The starting design is a minibinder of 73 residues, set against a glycosyltransferase family 2 protein from an endosymbiont of Riftia pachyptila.

Starting binder: MKYNIYLENGEELRIRSLSEKKKPEVEELEDNKSFRIKFKDGSEAQFSFLVKKKDFSKIVEFDNGKGIIFKFK

Target: MEKQVSGRIAESDGMGVPPVSLIIVNHDAGPMLADCIASSLDQAEEIIVVDNASSDNSLALLEARFPAESHIHLIRNRTNLGFAAACNIGLERARGDYLMFLNPDCLLELGCVARLVSAHKSYTDTGMVGGLLLNPSGT

Folding the sequences together gives this model.
Amino acid sequence: MEKQVSGRIAESDGMGVPPVSLIIVNHDAGPMLADCIASSLDQAEEIIVVDNASSDNSLALLEARFPAESHIHLIRNRTNLGFAAACNIGLERARGDYLMFLNPDCLLELGCVARLVSAHKSYTDTGMVGGLLLNPSGT
Amino acid sequence: MKYNIYLENGEELRIRSLSEKKKPEVEELEDNKSFRIKFKDGSEAQFSFLVKKKDFSKIVEFDNGKGIIFKFK
Repeated sequence: MEKQVSGRIAESDGMGVPPVSLIIVNHDAGPMLADCIASSLDQAEEIIVVDNASSDNSLALLEARFPAESHIHLIRNRTNLGFAAACNIGLERARGDYLMFLNPDCLLELGCVARLVSAHKSYTDTGMVGGLLLNPSGT
Repeated sequence: MKYNIYLENGEELRIRSLSEKKKPEVEELEDNKSFRIKFKDGSEAQFSFLVKKKDFSKIVEFDNGKGIIFKFK
């Protein structure tokens, strides 16, 4: 409560956070998962992590880094159900006006999600928009 | 229904991959309600797709997990 109420709501005014549920399917992503989520914290109303029975330390690292973050929701599957089934589990949980599916090895640059929402709104016939994926070197 | 890539605005829509990028192939299907997404080399795709929840139905697998279909209402 304290961290969420005092810091975020006051700073964001609620008007700056995209109305997006970010859905991330995790399977053994290691420390990349927490890095991905760190880049996303101020870009979505909620972050839904669907873990497909990871055996590594990715979830432990995530929970250690964000122990009290109330808009991060973790769903643990008992077995690896595959990507599509895990995405659909996140979809059933999601409450945002928009959904964004993001791999756990991606870092969002500042303002990325807001710009994707704007791109989606730019054309009346838009179904899906994607961002430009860059290699680690920036190409 | 269309798939739009927001490319080359350089400054604000970049998504950096921490691993070697595997760019998916996106195909608009003939029903105008679905996008087929193939994984190059059968590896996991690098996804950064945004859809409107009220228009979206579900994701299904095809080709033994080598690709997925984003289905709309």

The binder lays three strands along the target's backbone. Its first follows target residues 125 to 130, its second runs between target L107 and L134, and its fifth between target F101 and V129. All structures and binding outcomes here are predictions, with no experiment behind them. Each variant is compared with the working design, the best so far, and replacements always refer to the binder.

We begin with I5F, S19K and F47I. Binder I5 grazes target G130, S19 hydrogen-bonds to target D105, and F47 lies against target F83 and N103. Computed binding goes up. F5 now rests on target M128, K19 on target M32, and I47 on target F83 and F101. Better nonpolar contact may explain the gain, though no single replacement can claim it. All three enter the working design.

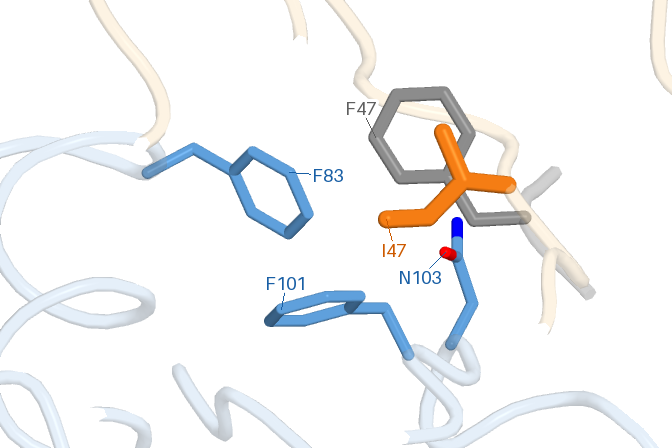
F47I beside target F83, F101 and N103, with the old side chain gray, the new one orange and target residues blue. In every panel, a dashed line is a polar contact in that particular model; the text counts only contacts that most of the models share.

Next come R16D and F49M. Binder R16 pairs its backbone with target L107, while F49 pairs with target F101 and covers M128 and G130. Predicted binding holds steady. Both backbone pairings survive, and the new methionine still touches target M128, which may be enough here. The working design stays.

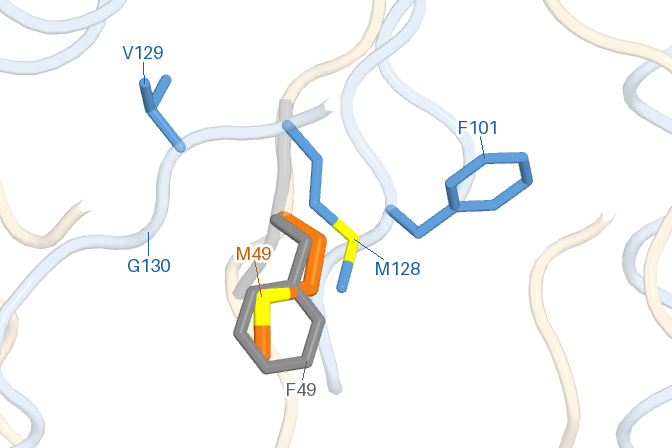
F49M with target F101, M128, V129 and G130.

Now take F5D, K53M and I68L, where the old residues touch target M128, target A94, D97 and L99, and target F83, respectively. The prediction hardly moves, so none is kept. D5 gives up target M128, M53 spreads along target residues 94 to 97, and L68 stays on target F83. Either the phenylalanine matters little or the other replacements offset its loss.

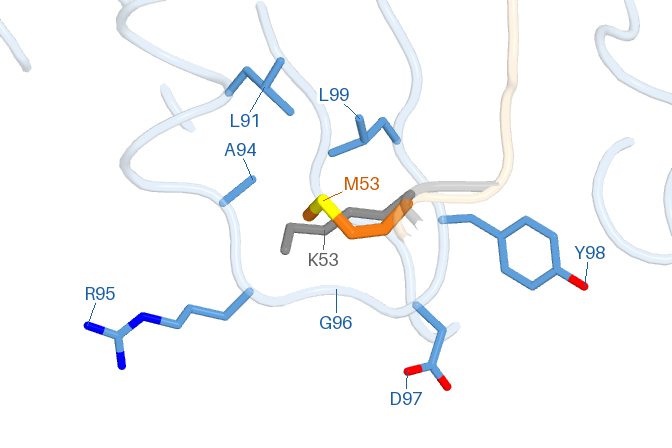
K53M with target L91 and the stretch from A94 to L99.

The following variant combines K21H and L50V. Binder K21 forms a salt bridge with target D105, and L50 sits among target Y98, L116, V117 and H120. Computed binding is about the same, and we keep neither. H21 hydrogen-bonds to target D105, while V50 trades target V117 and H120 for M100. Each seems to offer a comparable contact.

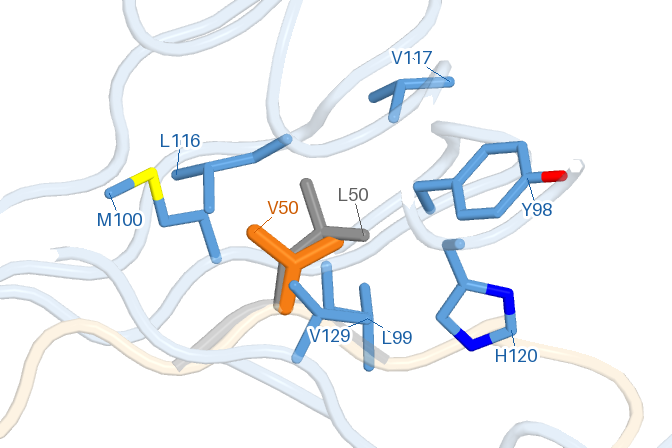
L50V among target Y98, M100, L116, V117 and H120.

Consider F5S, S57F and I59Y. Binder F5 rests on target M128, S57 just brushes target L91, and I59 nestles against target A84, C87 and F101. This variant is predicted to bind far more weakly and is dropped. It cannot be placed reliably on the target, so its contacts are unknown. One possibility is that tyrosine is too large for the isoleucine's niche.

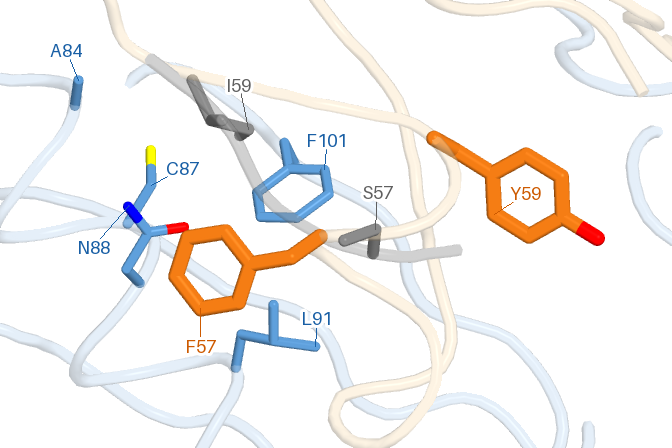
I59Y and S57F, laid onto the earlier design's pose, near target A84, C87, N88, L91 and F101.

We turn to N4R and F72L. Binder N4 hydrogen-bonds to target D125 and pairs with the backbone at D125, G127 and M128, while F72 lies on target G127. The pair is predicted to impair binding and is discarded. R4 makes a salt bridge with target D125, but its backbone pairing moves to target M128 and G130; L72 still touches target G127. The strand's slip may cost more than the salt bridge returns.

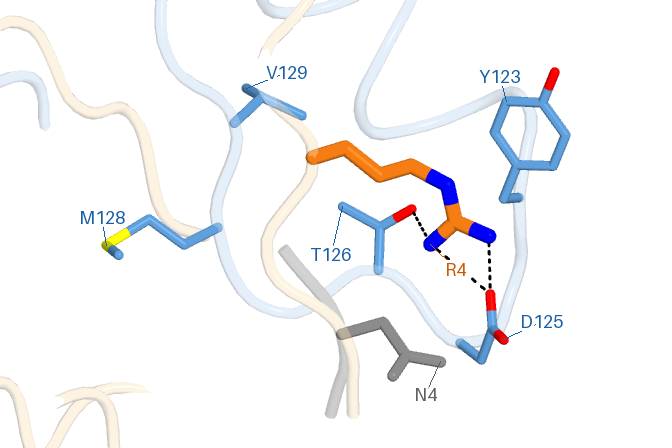
N4R near target Y123, D125, T126 and M128, with the old binder laid onto the new pose.

Then come E12Q, E20W and K53W. Binder E12 has a salt bridge with target R115, E20 hydrogen-bonds to target S137, and K53 touches target A94, D97 and L99. Computed binding goes down, and the working design stands. Q12 loses the salt bridge, W20 keeps only a contact with target N135, and W53 leaves target A94. The lost polar bonds are a plausible cause, as is tryptophan's bulk.

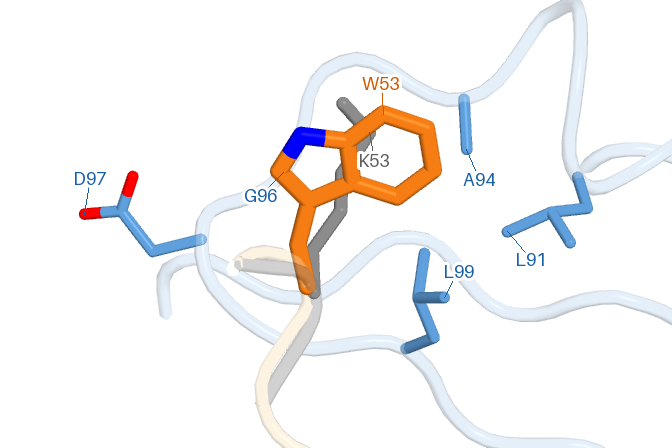
K53W with target L91, A94, G96, D97 and L99.

Another variant carries E12M, K52R and I59Y. Binder E12 pairs with target R115, K52 leans on target Y98, and I59 fills its niche by target A84, C87 and F101. Computed binding falls sharply, so these are left behind. The binder sits differently: M12 meets target L132, R52 adds target H120, and Y59 ends up at target G127 and M128. Both variants containing I59Y fare very poorly, suggesting that the niche cannot take a large ring, although the tyrosine is never tested alone.

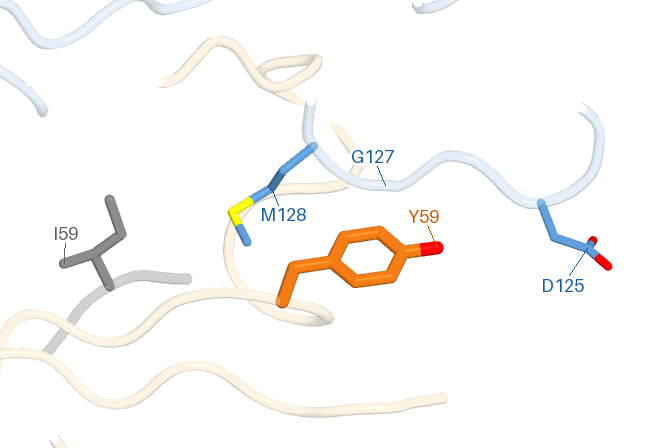
I59Y near target D125, G127 and M128, with the old binder laid onto the new pose.

E12S and K53L revisit the binder's salt bridge with target R115 and its contact with target A94, D97 and L99. Predicted binding is essentially unchanged, and neither is adopted. S12 touches target R115 without a charge, and L53 retains target D97 and L99. The salt bridge thus looks dispensable, which makes it a weak explanation for the previous two losses.

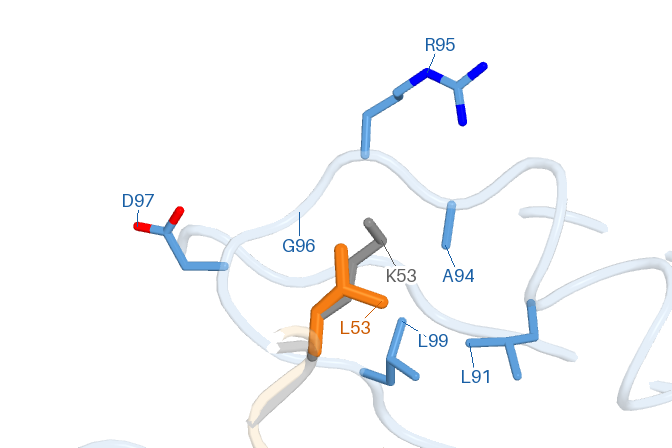
K53L with target A94, R95, D97 and L99.

Next are E8M and L50V. Binder E8 touches target A119 and hydrogen-bonds to Y123, and L50 lies among target Y98, L116, V117 and H120. This variant is predicted to bind more tightly. M8 settles against target R115 and L116, keeping its backbone pairing, and V50 again reaches target M100. Since L50V brought no gain alongside K21H, the likelier contributor is methionine, whose flexible nonpolar chain suits this patch of helix. Both join the working design.

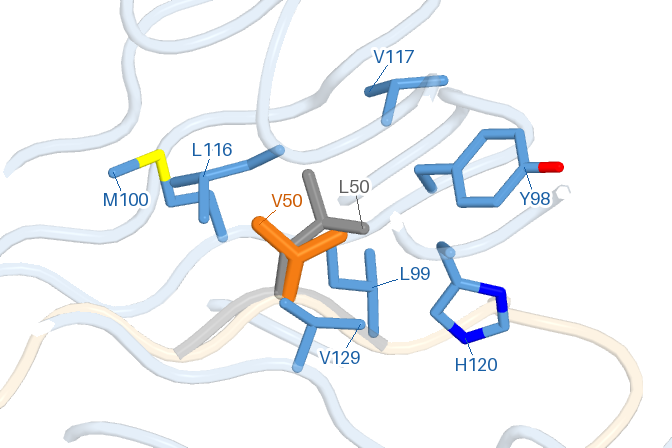
L50V among target Y98, M100, L116, V117 and H120.

On that background we try R16W, S48W and F72T. Binder R16 has a salt bridge with target E109, S48 hydrogen-bonds to the backbone of target G131, and F72 covers target G127 and M128. The variant is predicted to bind worse and is set aside. W16 makes only a hydrogen bond to target E109, W48 presses against target G130, G131 and L133, and T72 loses its hold on the target. Crowding at 48 or the missing ring at 72 could be responsible.

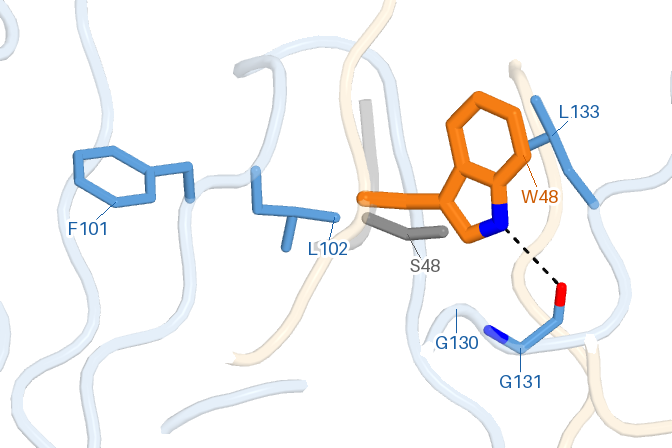
S48W with target F101, G130, G131 and L133.

Now for Y3K and S17L. Binder Y3 rests on target G127, and S17 touches target L133 while pairing with the backbone of L134. Computed binding drops, and we retain neither. The new lysine still meets target G127, and L17 adds side-chain contact with target L134 and N135. Farther off, binder L7 loses target G131 and L132, so the bigger residue at 17 may be unsettling the fit.

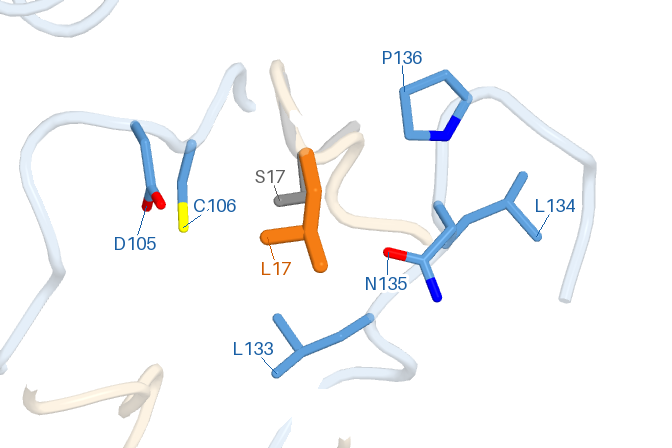
S17L with target D105, L133, L134 and N135.

K21L and I47L follow. Binder K21 bonds to target N103 and D105, and I47 lies against target F83, F101 and N103. These are predicted to impair binding, leaving the working design in place. L21 moves to target residues 133 to 135, while L47 keeps both phenylalanines. The likely cost is at 21, since leucine cannot make the polar bond to target D105 that lysine and histidine both provide.

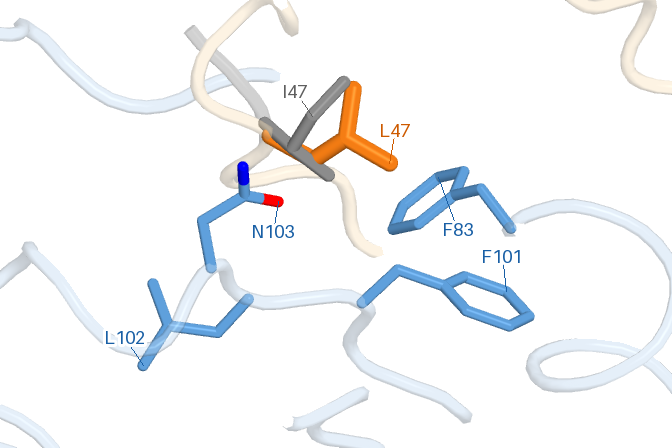
I47L with target F83, F101, L102 and N103.

Y3K returns, now with V50L. Binder Y3 touches target G127, and V50 touches target Y98, M100 and L116. Computed binding stays level, so nothing is carried forward. The lysine keeps target G127, and L50 regains target V117 and H120. This points toward S17L as the earlier liability, and supports M8 over V50 as the source of the last gain.

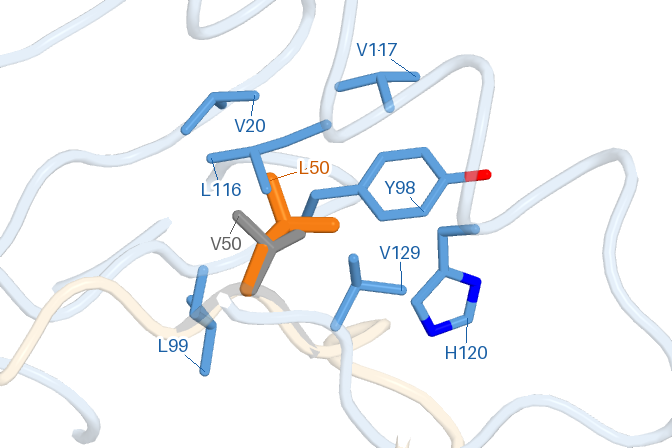
V50L with target Y98, L116, V117 and H120.

We move to I15M, Q46N and K58E. Binder I15 sits among target C106, L108, C112 and L133, Q46 touches target L132 and L133, and K58 only skims target N88 and L91. There is no clear change in predicted binding, and the working design remains. M15 exchanges target C106 for M100, N46 pairs with the backbone of target L133, and E58 stays peripheral. The pocket around 15 apparently accepts either nonpolar chain.

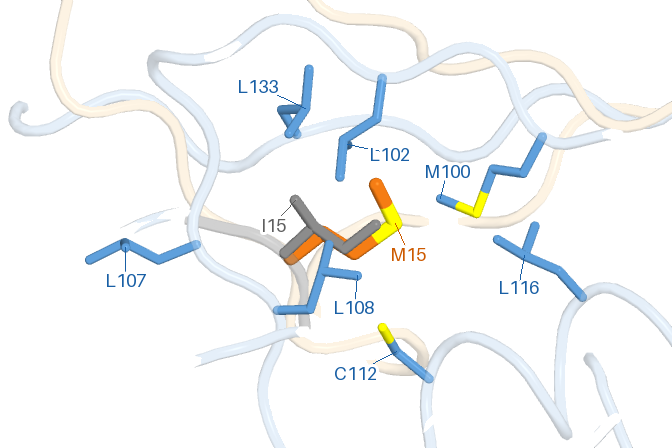
I15M among target M100, L108, C112 and L133.

Take N4Y, R16L and S17H. Binder N4 hydrogen-bonds to target K3 and D125, R16 has its salt bridge with target E109, and S17 lies by target L133 and L134. The variant is predicted to bind much worse and is rejected. Y4 loses those hydrogen bonds and, like R4, shifts its pairing to target M128 and G130. L16 forfeits the salt bridge, while H17 keeps the serine's contacts. The slipped strand is a plausible culprit, though all three may contribute.

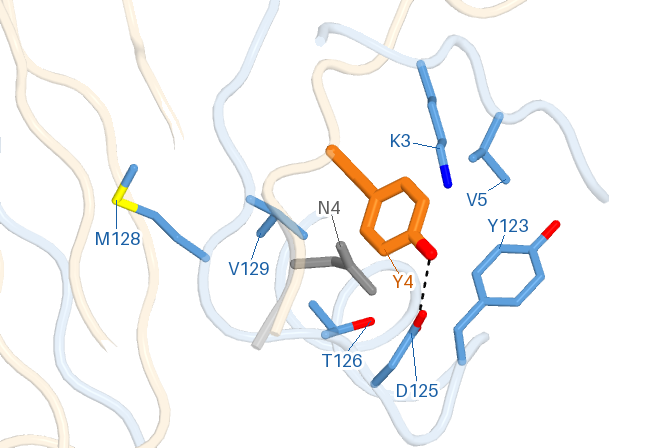
N4Y near target K3, Y123, D125 and M128, with the old binder laid onto the new pose.

Then we have N4G, Q46V and V50I. Binder N4 bonds to target K3 and D125, Q46 to the backbone of target L133, and V50 touches target Y98, M100 and L116. Computed binding goes down steeply, so none is kept. G4 preserves the backbone pairing but has no side chain to bond with, V46 loses its hydrogen bond, and I50 adds contact with target V117 and V129. Binder Y6 and L7 also lose contacts near the target's N terminus, hinting that asparagine steadies this strand.

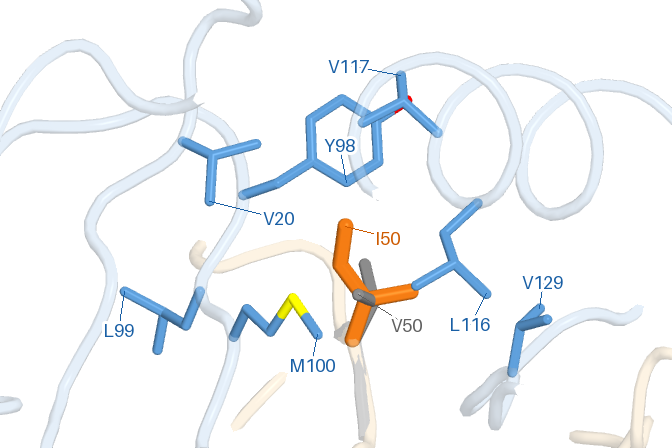
V50I among target Y98, M100, L116, V117 and V129.

Consider M8E and S48A. Binder M8 lies on target R115 and L116 and pairs with G130 and L132, while S48 hydrogen-bonds to the backbone of target G131. This pair is predicted to bind far more weakly and is not kept. E8 makes no lasting contact with the target, and A48 holds target G131 through its backbone alone. The result fits a role for methionine, though the missing serine hydroxyl may share the blame.

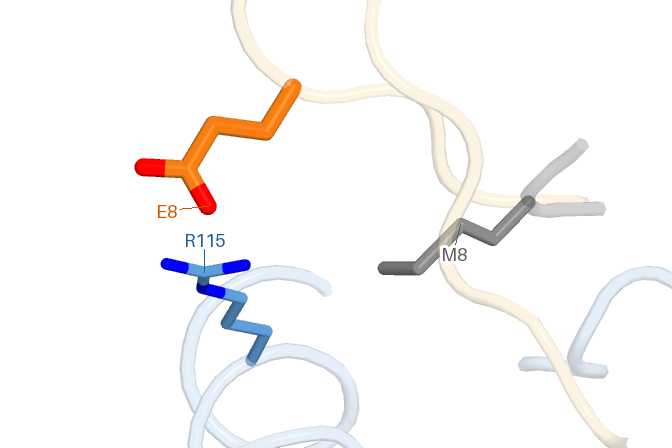
M8E near target R115, with the old binder laid onto the new pose.

The best design overall carries I5F, E8M, S19K, F47I and L50V. It is predicted to bind far better than the start, and its modelled interface is confident.

Final binder: MKYNFYLMNGEELRIRSLKEKKKPEVEELEDNKSFRIKFKDGSEAQISFVVKKKDFSKIVEFDNGKGIIFKFK

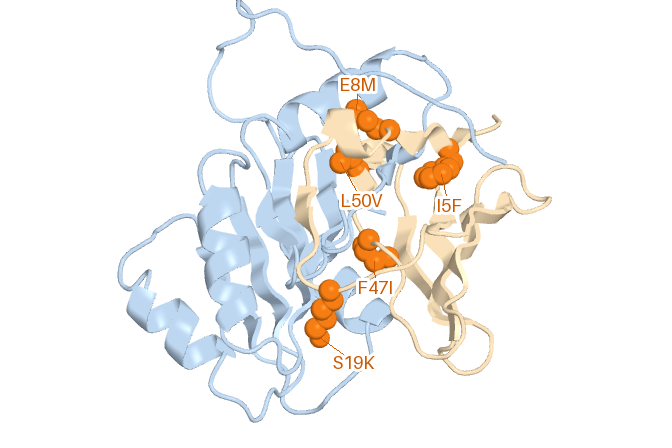
The final complex, with the target pale blue, the binder pale orange and side chains that differ from the start as orange spheres.

So what does this target want? Most of these lessons are inferred from combined replacements, but the predictions favor a binder whose strands stay paired with the target's backbone, with moderately sized nonpolar side chains alongside. That means methionine at binder position 8 against target R115 and L116, isoleucine or methionine at 15, isoleucine at 47 by target F83 and F101, valine or leucine at 50, and isoleucine at 59. Phenylalanine at 72 is worth preserving over target G127 and M128.

Among the binder's polar positions, the predictions favor asparagine at 4 for target K3 and D125, a hydrogen-bond donor at 21 for target D105, and small serines at 17 and 48. Binder positions 12 and 53 allow some variety. They disfavor tyrosine at 59, bulk at 17 or 48, a return to glutamate at 8, and replacements that loosen or shift the first strand, even when those add new contacts.